User: A lone arginine stands out in a site otherwise rich in aspartate and glutamate. The site belongs to an S-adenosylmethionine decarboxylase family protein from Haloarcula, and the binder is an antibody Fv.

Target: MRESEVRVCDVFGVPPAVLRERDGLMSRLTDACEDAGLTILDEVHHDFESGGEGFTSVLLLVESHLAVHTWPEEEYVALTLDTSWQRDLTAELVDEMLAEIPHDSVTVETVTRQPKR

Starting design: VH: EVQLVESGGGLVQPGGSLRLSCAASGFSVNNRQIHWVRQAPGKGLEWVASIRSNTGTIYYADSVKGRFTISADTSKNTAYLQMNSLRAEDTAVYYCARKGKRGFLAYWGQGTLVTVSS VL: DIQMTQSPSSLSASVGDRVTITCRASQSIYNFLAWYQQKPGKAPKLLIYSASSLQSGVPSRFSGSRSGTDFTLTISSLQPEDFATYYCQQKFPVSGTFGQGTKVEIK

Predicted structure:
Amino acid sequence: MRESEVRVCDVFGVPPAVLRERDGLMSRLTDACEDAGLTILDEVHHDFESGGEGFTSVLLLVESHLAVHTWPEEEYVALTLDTSWQRDLTAELVDEMLAEIPHDSVTVETVTRQPKR
Amino acid sequence: EVQLVESGGGLVQPGGSLRLSCAASGFSVNNRQIHWVRQAPGKGLEWVASIRSNTGTIYYADSVKGRFTISADTSKNTAYLQMNSLRAEDTAVYYCARKGKRGFLAYWGQGTLVTVSS
Amino acid sequence: DIQMTQSPSSLSASVGDRVTITCRASQSIYNFLAWYQQKPGKAPKLLIYSASSLQSGVPSRFSGSRSGTDFTLTISSLQPEDFATYYCQQKFPVSGTFGQGTKVEIK
Repeated sequence: MRESEVRVCDVFGVPPAVLRERDGLMSRLTDACEDAGLTILDEVHHDFESGGEGFTSVLLLVESHLAVHTWPEEEYVALTLDTSWQRDLTAELVDEMLAEIPHDSVTVETVTRQPKR
Repeated sequence: EVQLVESGGGLVQPGGSLRLSCAASGFSVNNRQIHWVRQAPGKGLEWVASIRSNTGTIYYADSVKGRFTISADTSKNTAYLQMNSLRAEDTAVYYCARKGKRGFLAYWGQGTLVTVSS
Repeated sequence: DIQMTQSPSSLSASVGDRVTITCRASQSIYNFLAWYQQKPGKAPKLLIYSASSLQSGVPSRFSGSRSGTDFTLTISSLQPEDFATYYCQQKFPVSGTFGQGTKVEIK
């Protein structure tokens, strides 16, 4: 691995019901990771009981991770995919994840890590 | 090629127990969700249970919760459905299935018949 | 619990007919719906996923559409091999509830 990428996805116009159901959303996102050939090593979840009743979840993947933060009251979910893995597979994974989330629009930013200076 | 083969069905008395097996090939049961779906004679399909072995995530239908236990043995690449306290309404063909793209059940075994009768 | 109401329960049709089968969800399930075909003594076969996407290897005479909570499977020109029972299945949020099925019989 010489370069790695962080994909920062801001997903808007997501129905609050989708963003409150952690098990459903995370099941679909883990399916997308597995379909892309990633292995899930572990997962951590926290449900918020107040506010919009959103959640935070992190999937530990082989040499990578996916972080998910939902704000149902804002119809918004933040996805962060940090991978030291193949770039073309990372882009495909982002597309597969977005297909599992009903949304109006998305912004995807890519940050490249270069471990040498 | 992906294959799923169920076994372990048979005739059992009400209140009895039976363990179904789903032998998988062409993929690792540790890396995919395995589902059980049943179909009573002349009736529709009913989802029963699912397992994702690598995270230990398990779900059951309300109709079987507390009576059925889904498990997997990754060294044998096999999933199991332990059925306890069986009732006549549990009589069905039991299919094991694996999710394909978008999480819908694209791969199915041929089923194994469980008959619960006095 | 999300209820899936499938209609009709059965229908009779001739080869070449256009056939339409409907599933209604008791609440919004967005596009999280699939259609399956099942022939007697066989396991179900996935036809349509995500409401309208055609599964690989499935003939293009099959199509799916969504209008709100109403989902439609259409067979544009019925073939002899299409006489079967059809099921819808939802997966929102987690449970995989099936419709009760629609049997398509030869007229």

How does the binder sit?

Expert: VH faces the acidic side chains, while VL covers that arginine, Arg28, and a nonpolar patch of Pro15, Val18 and Pro102. Binder residues carry VH or VL, numbered sequentially along each chain; unprefixed residues are the target's. Every structure and outcome here is predicted, not measured.

User: Does VH R102T cost us any binding?

Expert: Yes, predicted binding falls sharply. VH Arg102 forms salt bridges with Glu96 and Glu100. Short, neutral threonine cannot replace them, and the model finds no reliable placement for the binder. We keep the starting design.

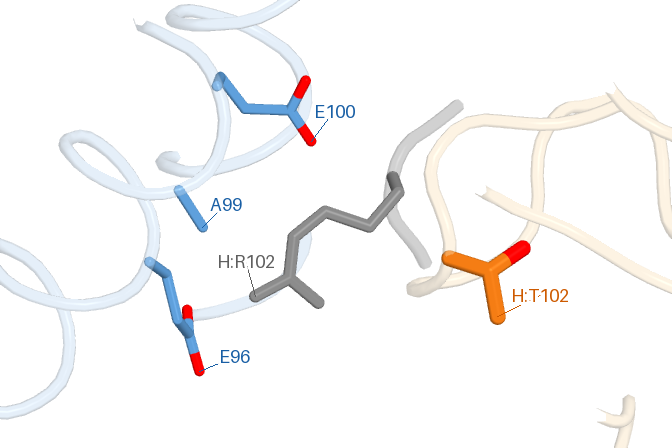
VH R102T beside target Glu96, Ala99 and Glu100, with the old side chain gray, the new one orange and target residues blue. Here and below, any dashes link polar atoms that lie close in one sampled model; the text follows the consensus of the predictions, so the two can differ.

User: If we introduce VH R32K + VL Y30M, should we expect improvement?

Expert: No, expect a steep decline. VH Arg32 lies against Glu34 and hydrogen-bonds to its backbone, while VL Tyr30 covers the nonpolar patch. The edited complex is too uncertain to read or to blame either edit, so both are dropped.

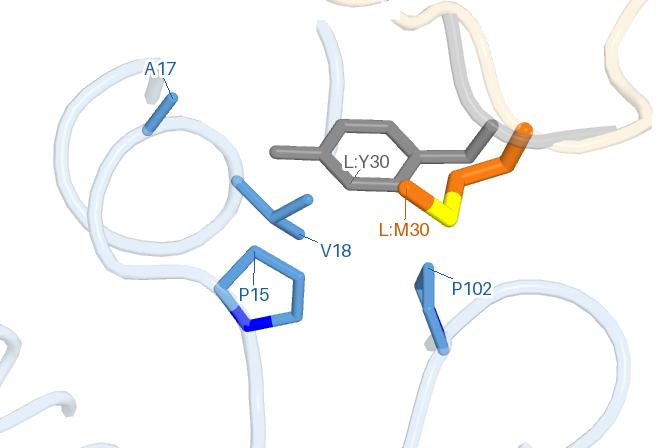
VL Y30M near target Pro15, Val18 and Pro102.

User: Does binding survive VH R32P intact?

Expert: Yes, and it is predicted to improve, making this the working design. Proline only grazes Glu34, but VH Asn31 now rests against that glutamate and VH Lys99 pairs with it. VL Phe92 leaves Ala17. The gain may come from neighbors settling around a stiffer loop.

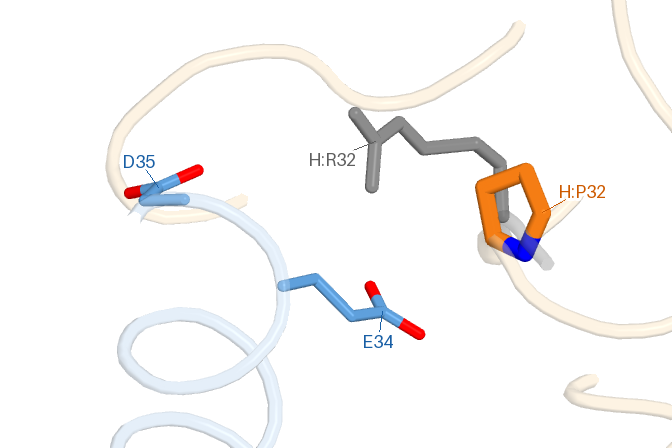
VH R32P near target Glu34 and Asp35.

User: Is VL N31F + VL F92A likely to hurt the interaction?

Expert: Yes, the prediction worsens, so neither stays. VL Phe31 reaches Ala99, Glu100 and Pro102, where asparagine merely brushed Ala99. But VL Ala92 gives up Val18, and VH Gln33 and VH Arg52 lose their bonds to Asp31. The new packing apparently cannot repay those losses.

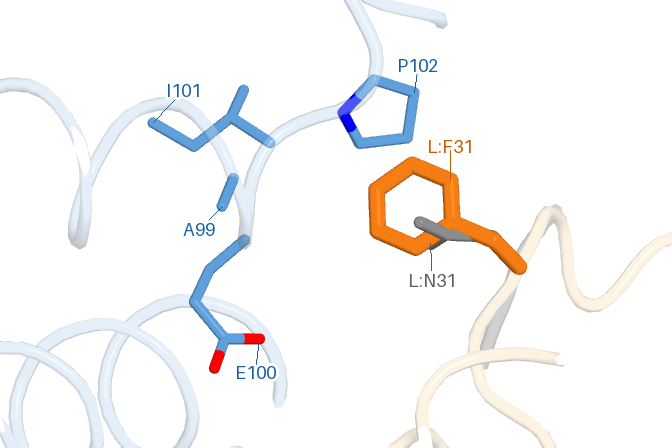
VL N31F beside target Ala99, Glu100 and Pro102.

User: Suppose the working design acquires VH P32R + VH Q33K. Which way does binding move?

Expert: Downward, most likely. The arginine lies against Glu34 again. The lysine keeps glutamine's hydrogen bond to Ser27 and turns the one to Asp31 into a salt bridge, yet VL Phe32 slips off Pro102. Since this also undoes the earlier gain, lysine cannot be singled out. Both are discarded.

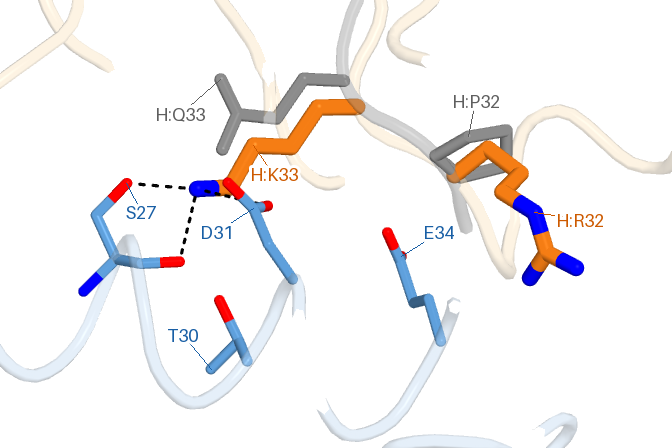
VH P32R + VH Q33K near target Ser27, Asp31 and Glu34.

User: Does VH P32R + VH Q33K + VH R102G make it bind better?

Expert: No, it is predicted to bind far worse, with no trustworthy arrangement of the complex, and is rejected. In the working design, VH Arg102 pairs with Asp35, Glu96 and Glu100. Removing it probably explains why this step falls further than the previous one.

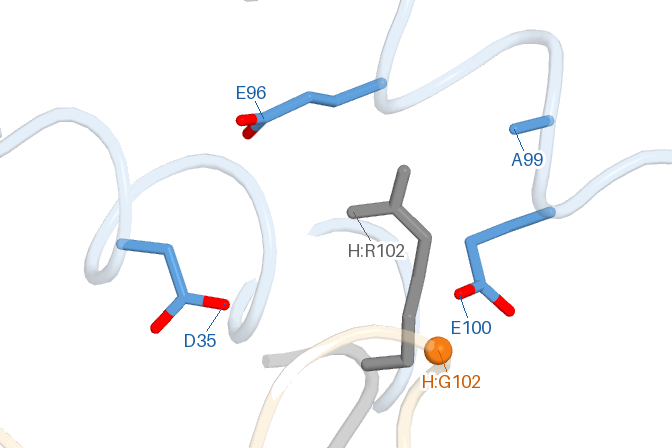
VH R102G near target Asp35, Glu96 and Glu100.

User: Does VH R102G alone cost us anything?

Expert: Yes, the computed loss is large, so arginine stays. Glycine forfeits the salt bridges and hardly reaches Glu100, and VH Gln33 loses its bond to Asp31. Together with the threonine result, this suggests the acidic cluster needs a long, positive side chain.

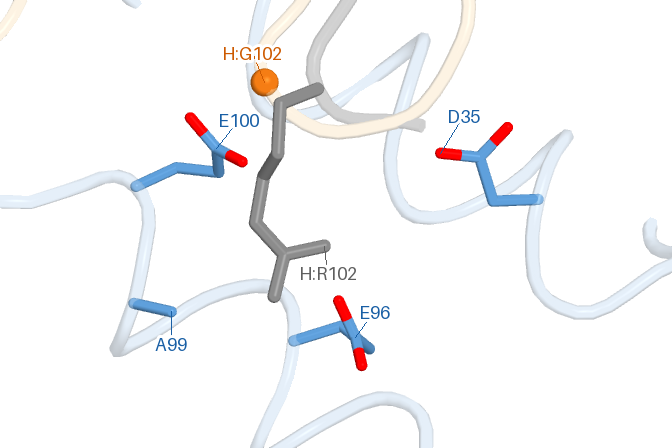
VH R102G on its own, near target Asp35, Glu96 and Glu100.

User: Should we expect VL S53T to improve the binder?

Expert: No, expect no meaningful change. Neither serine nor threonine makes lasting contact with the target, so the extra methyl probably has nothing to act on. We keep serine.

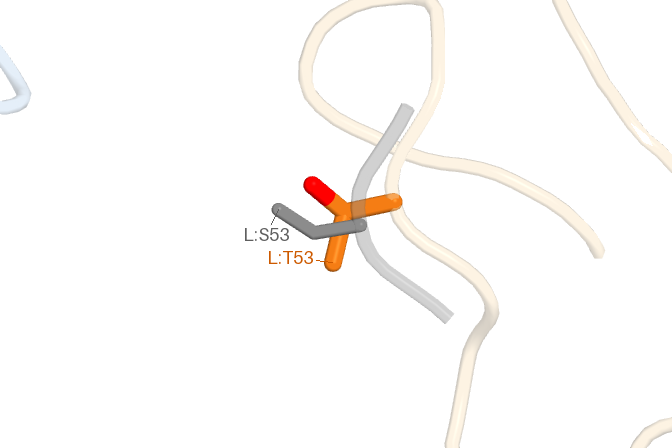
VL S53T, with no target residue close enough to draw.

User: Does binding come through VH Y59K intact?

Expert: No, it is predicted to weaken, and tyrosine stays. Lysine trades ring packing on Asp23 for a salt bridge, while VH Lys99 loses its pairing with Asp31 and VL Pro93 its backbone bond to Arg28. An opposite charge alone seems a poor substitute for the ring.

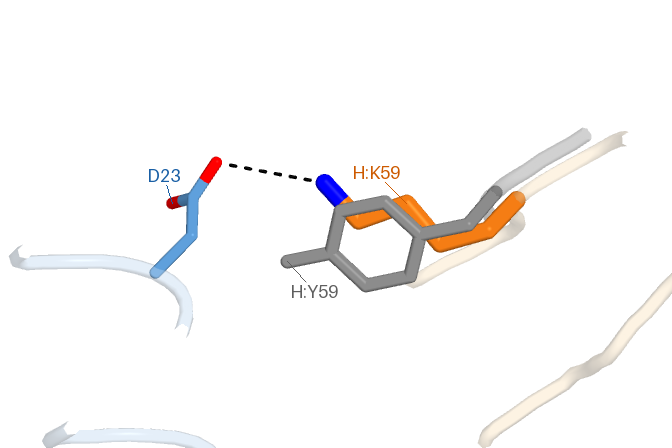
VH Y59K beside target Asp23.

User: Is VL P93T + VL G96H likely to hurt?

Expert: No, it should help, according to the prediction, and both join the working design. Threonine still rests on Glu21 but lacks proline's backbone bond to Arg28; histidine, like glycine, stays clear of the target. VL Lys91 now packs against Arg28, VL Phe92 against Glu21 and VH Thr55 against Ile40, although the VH Lys99 salt bridge to Asp31 goes. The loop may seat better, through either edit or both.

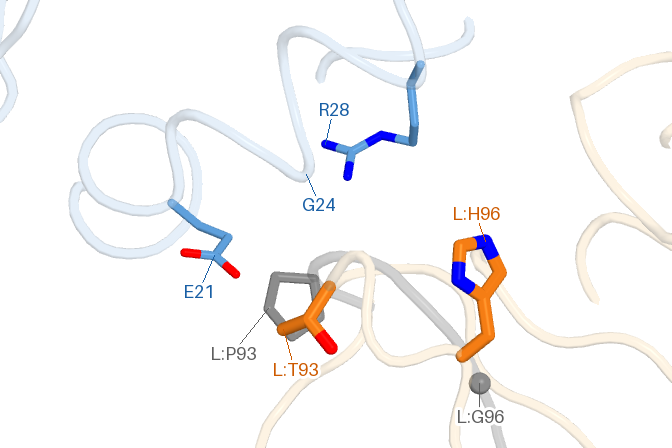
VL P93T + VL G96H near target Glu21, Gly24 and Arg28.

User: Where would binding move with VH N31Q + VH P32R + VH L105F?

Expert: Upward, most likely, and all three are carried forward. VH Arg32 now packs against Glu34 and pairs with Asp35, which VH Lys99 leaves for Asp31. VH Arg52 adds bonds to Thr30 and Glu43. The glutamine only skims Glu34 and Thr39, and VH position 105 stays off the target. Arginine's value at VH position 32 seems to depend on its surroundings, though no edit is isolated here.

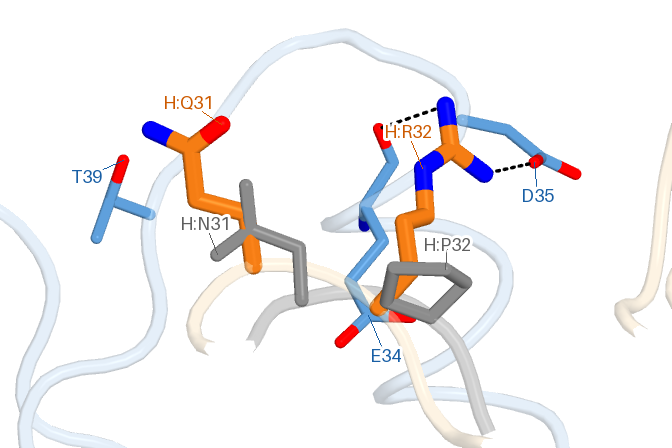
VH N31Q + VH P32R near target Glu34, Asp35 and Thr39.

User: Does VH G103D + VL F32I + VL V94P improve binding?

Expert: No, modelled binding is worse, so none is kept. The proline adds Gly24 to valine's contact with Asp23, but isoleucine loses the ring's contact with Glu100. The aspartate finds no partner where glycine brushed Asp31 and Asp35, and VH Arg32 loses Asp35. Charge repulsion and reduced packing are both plausible causes.

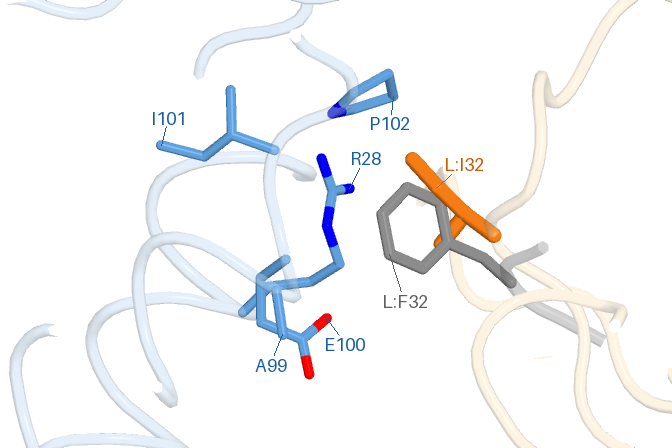
VL F32I near target Arg28, Glu100 and Pro102.

User: Is there a cost to VH R32P + VH Y59W + VL F32W?

Expert: Yes, predicted binding drops, and the working design stands. Proline surrenders the Asp35 salt bridge, and VH Trp59 covers Asp23 without tyrosine's hydrogen bond. VL Trp32 keeps the old packing and hydrogen-bonds to Glu100, but VL Lys91 loses its salt bridge there. The lost polar contacts may outweigh the new bond.

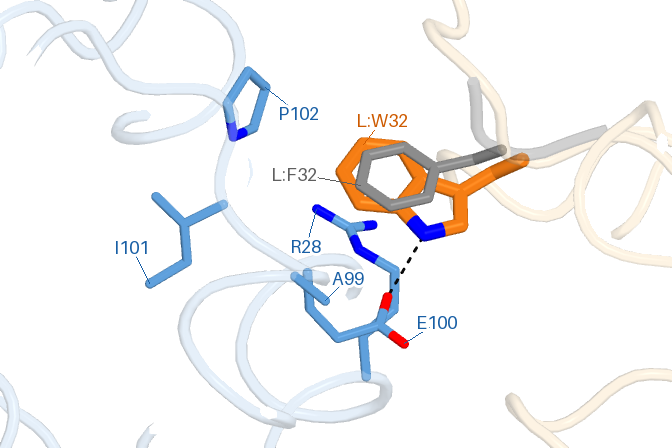
VL F32W near target Arg28, Glu100 and Pro102.

User: If we introduce VH N54Y + VH G103R + VL F32H, should we expect improvement?

Expert: No, expect a large decline; these are dropped too. The tyrosine swaps a bond to the Ile40 backbone for packing and a bond to Glu34. The histidine hydrogen-bonds to Arg28 but leaves Pro102. Arginine, replacing a glycine that hardly made contact, pairs with Asp35, Glu96 and Glu100. These contacts look favorable overall and do not explain the fall.

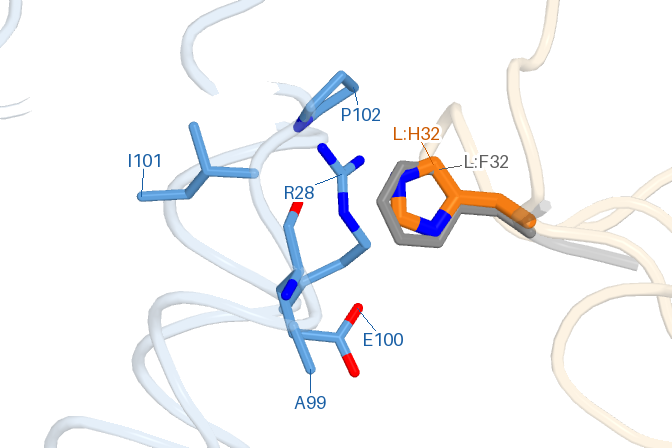
VL F32H near target Arg28, Glu100 and Pro102.

User: Does binding survive VH K101Y?

Expert: Yes, it is predicted to stay about level. Lysine only grazes Asp35, whereas tyrosine packs against Glu96 and hydrogen-bonds to it. With no clear benefit from that contact, we keep lysine.

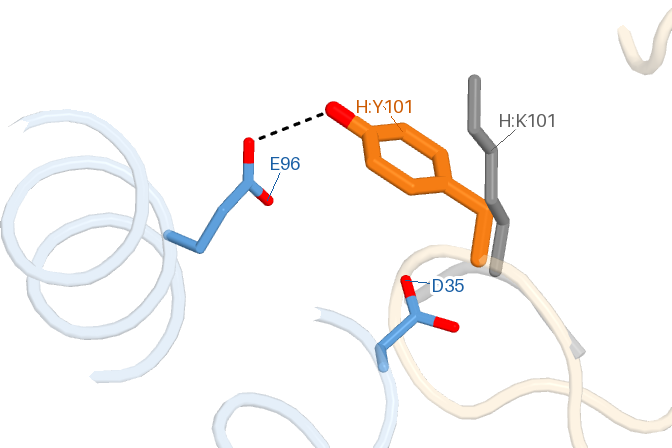
VH K101Y near target Asp35 and Glu96.

User: Is VH R52G + VH R102E + VH G103P likely to hurt?

Expert: Yes, badly, in the prediction. Glycine abandons the bonds of VH Arg52 to Thr30, Asp31, Glu34 and Glu43. Glutamate loses the Glu96 salt bridge and would be repelled by nearby acids. The proline's new packing on Asp31 seems small compensation, and all three are rejected.

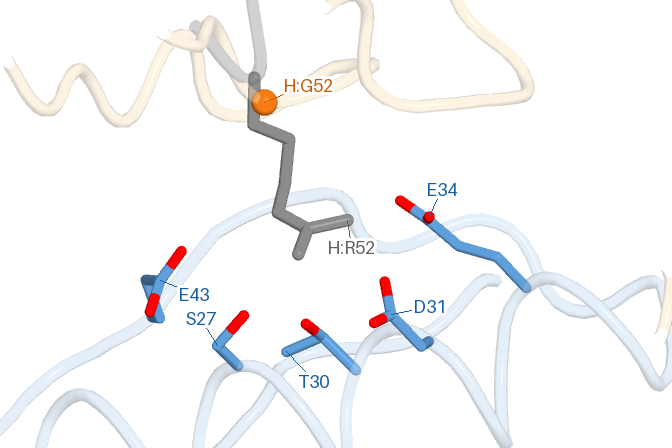
VH R52G near target Thr30, Asp31, Glu34 and Glu43.

User: Which design comes out best?

Expert: The one carrying VH N31Q + VH L105F + VL P93T + VL G96H, with VH Arg32 restored. It is predicted to bind far better than the start, with a confidently modelled interface.

Final design: VH: EVQLVESGGGLVQPGGSLRLSCAASGFSVNQRQIHWVRQAPGKGLEWVASIRSNTGTIYYADSVKGRFTISADTSKNTAYLQMNSLRAEDTAVYYCARKGKRGFFAYWGQGTLVTVSS VL: DIQMTQSPSSLSASVGDRVTITCRASQSIYNFLAWYQQKPGKAPKLLIYSASSLQSGVPSRFSGSRSGTDFTLTISSLQPEDFATYYCQQKFTVSHTFGQGTKVEIK

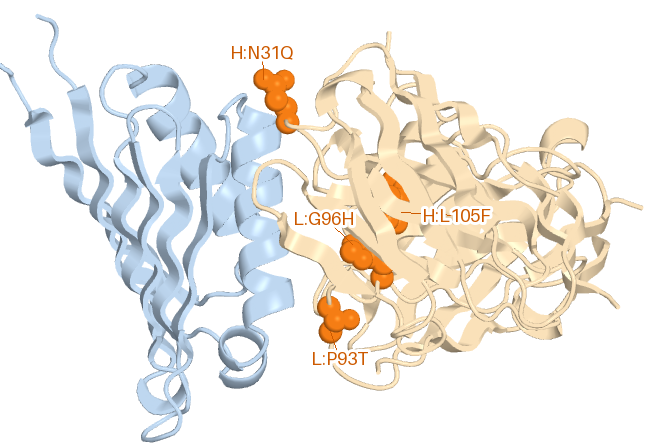
The whole final complex, with the target pale blue, the binder pale orange and side chains that differ from the start as orange spheres.

User: What does this target want from a binder?

Expert: The predictions favor long, positive side chains facing its acids. The clearest case is VH Arg102 at Glu96. The final interface also pairs VH Arg52 with Asp31, Glu34 and Glu43, VH Lys99 with Asp31, VH Arg32 with Asp35, and VL Lys91 with Glu100. Neutral hydrogen bonders complete it: VH Gln33 at Asp31, and VH Asn54, VH Thr55 and VH Thr57 along the strand from Ile40 to Glu43.

They also favor aromatic rings: VH Tyr59 on Asp23, VL Tyr30 on the nonpolar patch, VL Phe32 across Arg28, Glu100 and Pro102, and VL Phe92 on Val18 and Glu21. Apart from VH Tyr59, these are changed only alongside other edits, so their individual roles are less certain.

Avoid shortening VH Arg102, and be wary of acidic or bulky replacements for VH Gly103. Nor is a new salt bridge a gain in itself: the lysine at VH position 59 makes one, and predicted binding still falls.